# Mutating a minibinder against an Erwiniaceae molecular chaperone

The target is a molecular chaperone from Erwiniaceae.

Target sequence: MMKIRYLALLLTIVSFGGTATTDISELEKKITTLGPKKTIAQLYANNEKEWLLVTSKIAQGDQSWLQLAAQLAPGADADSAESLSSALGLAIPHNPTGVLAITSERYPPLAMVNVCSLPFYSMNEIELNQYVVDAIRALYNVPNGKACLDKIVSTIGQSDEYHEDN

Starting binder sequence: MSFKERVMELFREIEEKFGKYEEVKRRAEMVLSVAKQLPPEQLKLFAIQFGLGSLDVLIEKIKKESPEDAKIIESYKKKLEEEIKKA

Co-folded model of the target and the binder:
């Protein structure tokens, strides 16, 4: 049996330098191997670039990205939990049934009270007004949507401002 | 006049009379923007949850500056309650 002594042959296993942060299967693999906490920490590296990309994808409401959010939630800290709740809140107009299906009181970023409480920092009044319309339209006829809808509308109605302060 | 038209007229009138209060202007403009885009049954939910809630907040805030203005806004809240009951 011949020993492989050339470093050039071993360099073929140094296969990739690019990230696959938009590839769900690669992110799921990271969660499985590192756990959700370390996966989130890696996504936060490099000025949160990868984290913002992942939360942007979650906000679009595709089922596979919503499931990824549910897998990340157990590893979230205070800042990443707020980011996840915000992304899930933004997903409501696009996929209300999918968001409601993953709500869970066990993990703060998935809790209905956090997802349905207008968890947005950067919306201006015009954006917030349009979100409320879109969320009402999306949730009104959805089974089990009433509690989330009531929370959204009551939150904005009771506040002195359009977003909740922490 | 439809429920939607009556809700919108009520909040236009509130904004005209009390738009000097920035919080009145902001909340009235949200009601007008939302009501324009919602069918009547969804608007009824919004009018109950947001509309009445907003008027309660405004009444308490404005009472500290002008009890007279707050009393007029209370009359608008009663009108909104009546319109919600009819719908």
């Amino acid at each position: 049996m011949m020993k492989i002594r050339y470093l050039a042959l071993l360099l073929t296993i140094v296969s990739f330098g690019g990230t696959a942060t938009t590839d769900i299967s690669e992110l799921e693999k990271k969660i499985t191997t590192l756990g959700p906490k370390k996966t989130i920490a890696q996504l936060y590296a490099n000025n949160e670039k990868e984290w913002l990309l992942v939360t942007s994808k979650i906000a679009q409401g595709d089922q596979s990205w919503l499931q990824l959010a549910a897998q990340l939630a157990p590893g979230a800290d205070a800042d990443s939990a707020e980011s996840l709740s915000s992304a899930l809140g933004l997903a409501i107009p696009h996929n209300p049934t999918g968001v409601l299906a993953i709500t869970s009181e066990r993990y703060p970023p998935l809790a209905m009270v956090n997802v349905c409480s207008l968890p947005f920092y950067s919306m201006n009044e015009i954006e917030l007004n349009q979100y409320v319309v879109d969320a009402i339209r999306a949730l009104y006829n959805v089974p089990n949507g009433k509690a989330c809808l009531d929370k959204i509308v009551s939150t904005i109605g009771q506040s002195d401002e359009y977003h909740e302060d922490n | 006049m439809s429920f939607k038209e009556r809700v919108m007229e009520l909040f236009r009138e509130i904004e005209e009379k009390f738009g000097k209060y920035e919080e009145v202007k902001r909340r009235a403009e949200m009601v007008l923007s939302v009501a324009k885009q919602l069918p009547p049954e969804q608007l009824k939910l919004f009018a109950i949850q947001f509309g009445l809630g907003s008027l309660d907040v405004l009444i308490e805030k404005i009472k500290k500056e002008s009890p007279e203005d707050a009393k007029i806004i209370e009359s608008y809240k009663k009108k909104l309650e009546e319109e919600i009951k009819k719908a």

All structures and binding outcomes here are computed predictions, not experimental measurements.

## 1. R27I and Q42R

The binder mutations R27I and Q42R are predicted to be strongly deleterious. In the starting design, Arg27 hydrogen-bonds to the backbone of target Gly157, and Gln42 rests against target Ile136 and Tyr140. Isoleucine cannot form that side-chain bond, but the variant has no reliable placement, so neither mutation can be singled out.

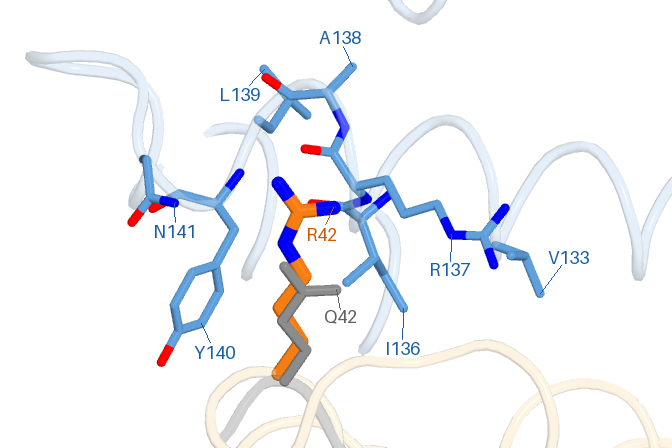
Q42R, overlaid on the earlier pose near target Ile136 and Tyr140, with the old side chain gray, the new one orange and target residues blue. These views use one predicted model apiece and draw its polar contacts as dashes; the discussion ignores those that don't recur across predictions.

## 2. L38V, F46L and F50Y

With L38V, F46L and F50Y, predicted affinity decreases sharply. Binder Leu38 and Phe46 originally meet target Ile136, while Phe50 covers target Ile156 and Gly157. Shrinking two side chains around Ile136 may loosen the hydrophobic packing, although no dependable complex emerges to show this.

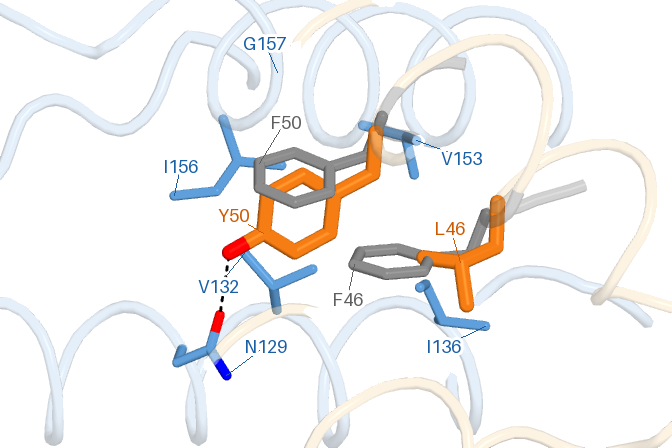
F50Y and F46L near target Ile136, Ile156 and Gly157.

## 3. R26Q and Q37M

Combining R26Q with Q37M is predicted to be highly deleterious. Binder Arg26 forms a salt bridge with target Glu125, and binder Gln37 hydrogen-bonds to target Gln130. The replacements remove the charge and the amide behind these interactions, a plausible cost, but the variant's binding mode is uncertain.

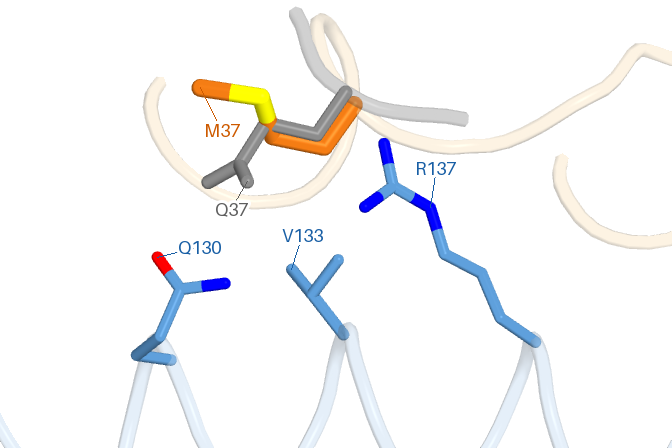
Q37M, overlaid on the earlier pose beside target Gln130, Val133 and Arg137.

## 4. V34I and I73A

Predicted affinity decreases with V34I and I73A. Binder Ile34 keeps valine's contact with target Val133 and adds target Asn129 and Val132, while binder Met30 loses Val132. Binder position 73 has no consistent target contact, but alanine there might weaken the fold. Either mutation could be responsible.

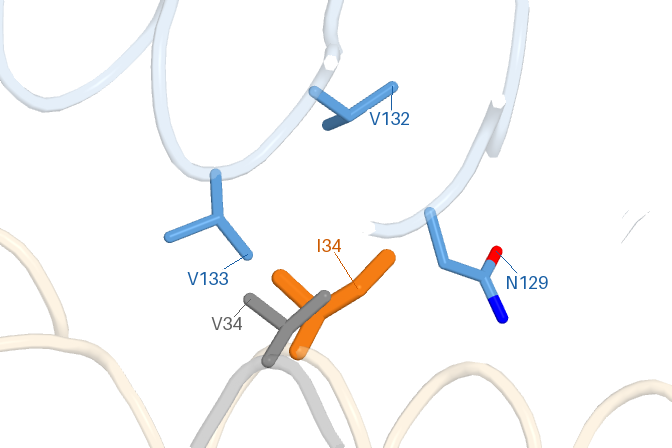
V34I beside target Asn129, Val132 and Val133.

## 5. L45F, Q49F and K61A

The variant carrying L45F, Q49F and K61A shows a large decrease in predicted affinity. Binder Leu45 originally touches target Tyr140 and Leu149, Gln49 touches target Val153, and Lys61 pairs with target Asp160. Added bulk or the missing charge could matter, but the variant cannot be placed with confidence. The starting sequence remains the working design.

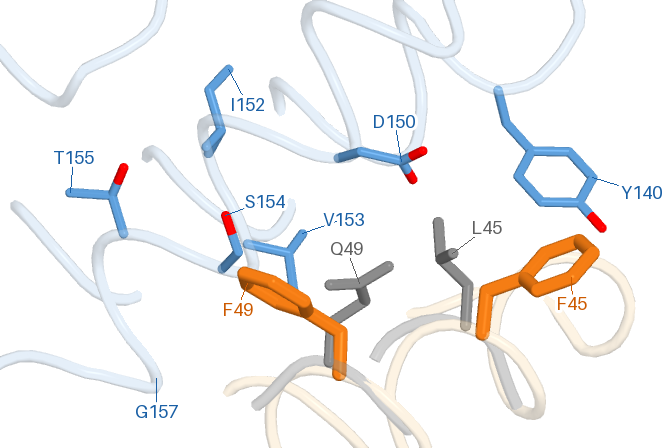
Q49F and L45F, overlaid on the earlier pose near target Tyr140 and Val153.

## 6. E22P, E23L and R27K

Together, E22P, E23L and R27K are predicted to be strongly beneficial, and all three enter the working design. Binder Leu23 packs against target Asp160, which glutamate only grazed, perhaps also relieving repulsion between the acids. Binder Lys27 retains the hydrogen bond to the backbone of target Gly157 and adds bonds to the target's Ser159 backbone and Tyr162. Binder Pro22 makes no lasting target contact. The individual contributions cannot be separated.

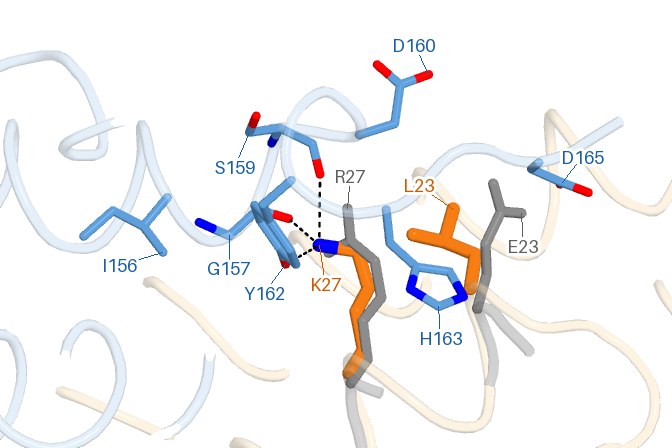
R27K and E23L near target Gly157, Ser159, Asp160 and Tyr162.

## 7. R26F

R26F is predicted to be deleterious. Binder Phe26 gains packing against target Leu128 and Ile156 but gives up arginine's salt bridge to target Glu125 and hydrogen bond to target Asn129. Binder Lys61 also loses its salt bridge. The added hydrophobic contact apparently does not repay these polar losses.

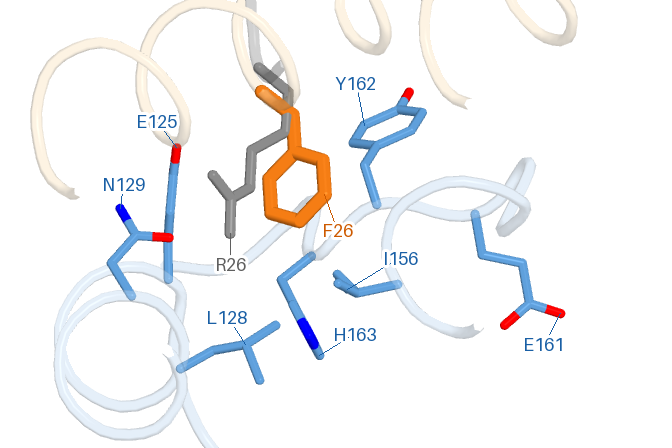
R26F among target Glu125, Leu128, Asn129, Ile156 and Tyr162.

## 8. P22S and M30I

P22S with M30I greatly decreases predicted affinity. Binder Met30 spans target Asn129, Val132 and Ile156, whereas the shorter, branched isoleucine reaches only Ile156. Lost reach is a likely explanation, though serine at binder position 22, which has no consistent target contact, could act indirectly.

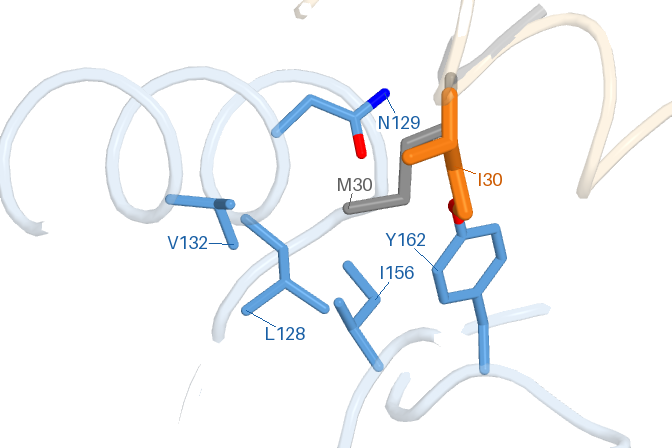
M30I near target Asn129, Val132 and Ile156.

## 9. L38F

On its own, L38F is predicted to be strongly deleterious. This binder loop residue keeps its contact with target Ile136 and adds target Arg137, but binder Gln42 and Phe46 both lose Ile136. The larger ring seems to displace its neighbors from a shared hydrophobic anchor.

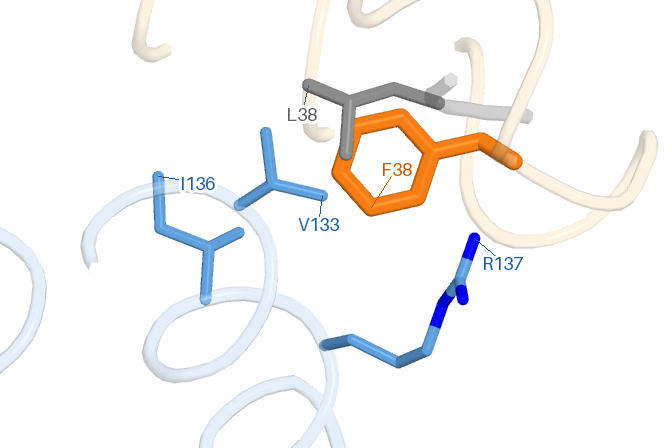
L38F beside target Val133, Ile136 and Arg137.

## 10. L23R, L38N and F50P

Introducing L23R, L38N and F50P decreases predicted affinity steeply. The original side chains lie against target Asp160, Ile136 and Ile156, respectively. Asparagine puts a polar group at a hydrophobic contact, and proline may distort the binder's third helix. Without a trustworthy pose, both explanations remain conjecture.

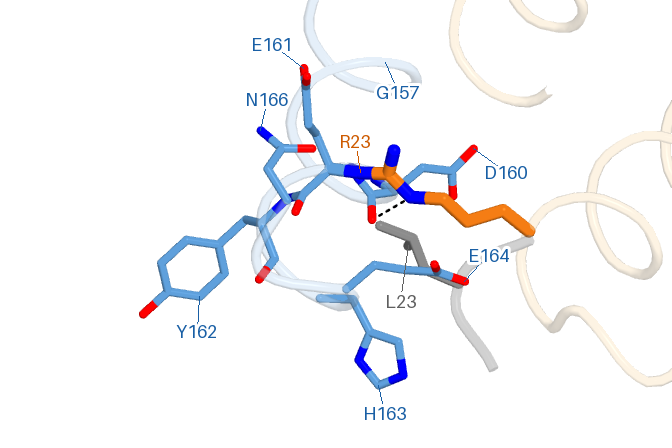
L23R near target Asp160, Glu161 and Tyr162.

## 11. S33A and F50Y

S33A plus F50Y is predicted to be neutral and is not retained. Binder Ala33 still meets target Asn129, and Tyr50 still covers target Ile156 and Gly157. This tolerance suggests that L38V or F46L drives the loss in variant 2, although the surrounding sequence differs.

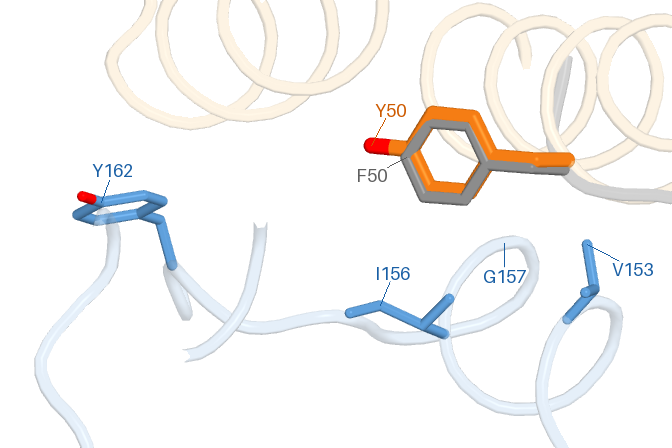
F50Y beside target Val153, Ile156 and Gly157.

## 12. L45Y

Predicted affinity increases with L45Y, which joins the working design. Binder Tyr45 preserves leucine's packing against target Tyr140 and Leu149, and adds hydrogen bonds to the target's Leu149 and Asp150 backbone and the Asp150 side chain. Although binder Gln49 loses contact with Asp150, a ring tipped with a hydroxyl appears well suited to this partly hydrophobic, partly polar site.

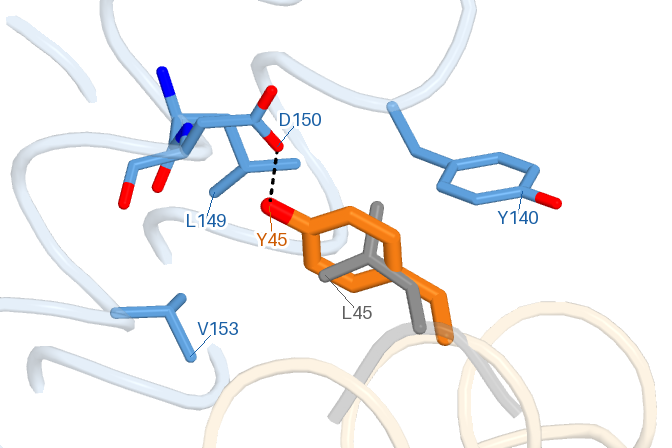
L45Y among target Tyr140, Leu149, Asp150 and Val153.

## 13. Q42Y and Y45K

The pair Q42Y and Y45K is predicted to be highly deleterious. Binder Tyr42 keeps target Tyr140 but loses target Ile136. Binder Lys45 forms a salt bridge with target Asp150, yet sacrifices tyrosine's packing and backbone hydrogen bonds and sits near the like-charged target Lys146. The new ion pair is probably too little compensation.

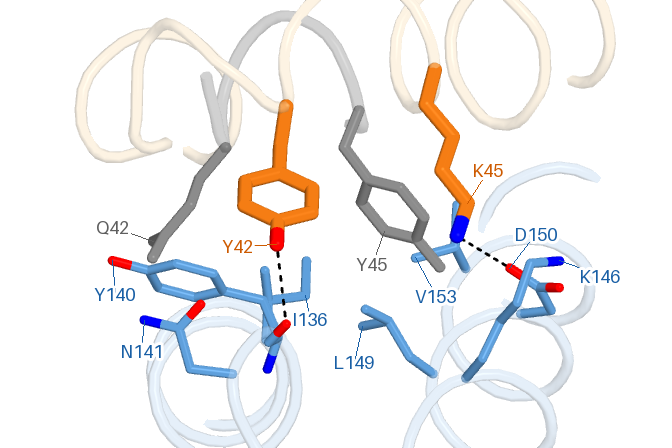
Y45K and Q42Y near target Ile136, Tyr140, Lys146 and Asp150.

## 14. E29R and E41Q

E29R and E41Q together are predicted to be beneficial, and both are carried forward. At binder position 29, an acid close to target Glu125 becomes its salt-bridge partner, taking over that role from binder Arg26. Binder Gln41 settles against target Tyr140, which glutamate only brushed in the preceding working design. Relief of repulsion is a reasonable explanation, but neither mutation is tested alone.

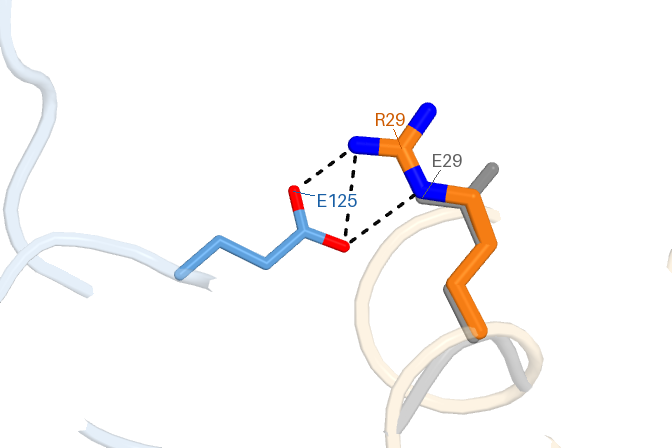
E29R beside target Glu125.

## 15. R29K, Y45F and F50M

With R29K, Y45F and F50M, predicted affinity decreases greatly. Binder Lys29 fails to keep the salt bridge to target Glu125. Binder Phe45 retains its packing but, lacking a hydroxyl, loses the hydrogen bonds to target Leu149 and Asp150. Binder Met50 still contacts target Ile156 and Gly157. The polar losses are the likeliest cause, though no mutation is isolated.

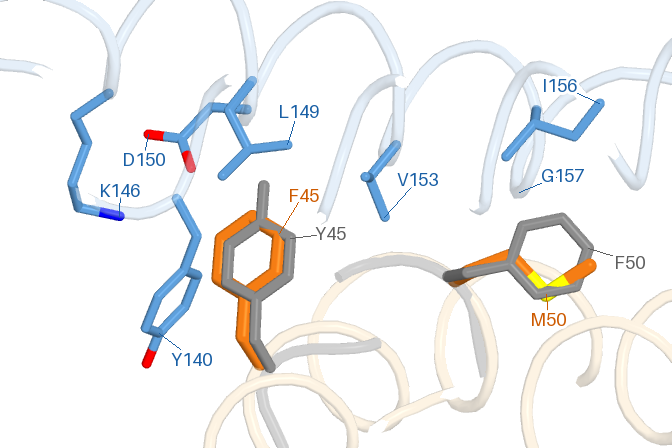
Y45F and F50M near target Leu149, Asp150, Ile156 and Gly157.

## 16. Q49M and K61Q

The combination of Q49M and K61Q is predicted to be neutral, leaving the working design unchanged. Binder Met49 keeps target Val153 and adds target Asp150, while binder Gln61 replaces the salt bridge to target Asp160 with a hydrogen bond. Both mutations may be tolerated, or their effects may cancel.

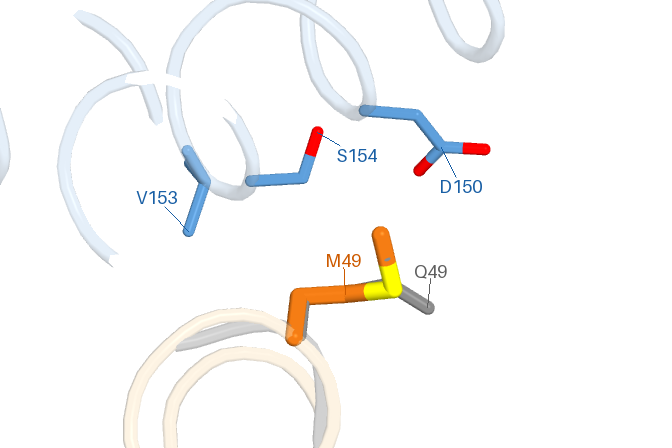
Q49M beside target Asp150, Val153 and Ser154.

## The resulting design

Variant 14 is the best design overall, with predicted affinity far above that of the start. It carries E22P, E23L, R27K, E29R, E41Q and L45Y.

Final binder sequence: MSFKERVMELFREIEEKFGKYPLVKRKARMVLSVAKQLPPQQLKYFAIQFGLGSLDVLIEKIKKESPEDAKIIESYKKKLEEEIKKA

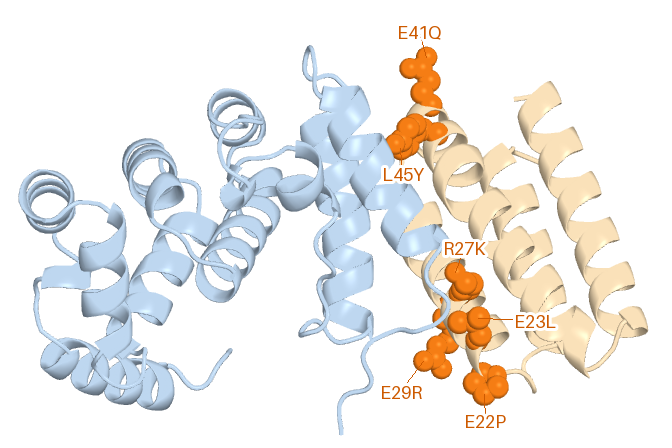
The final complex, with the target pale blue, the binder pale orange and the mutated side chains as orange spheres.

## What this target asks of a binder

The predictions favor a hydrophobic center, built from the binder's second and third helices and the loop between them, in which shape matters. Binder Met30 reaches across to target Ile156, Leu38 and Phe46 share target Ile136, and an aromatic ring at binder position 50 covers target Ile156 and Gly157.

Around this center, they favor matched polar groups. The clearest case is binder Tyr45, which both packs and hydrogen-bonds at target Leu149 and Asp150. Arginine at binder position 26 suits target Glu125 and Asn129. Grouped mutations also support binder Arg29 near target Glu125, Leu23 and Lys27 along the target loop bearing Asp160 and Tyr162, and Gln41 against target Tyr140.

The predictions argue against binder acids facing target acids, an aromatic ring at binder position 38, shorter side chains in the center, and trading established polar bonds for hydrophobic contact alone.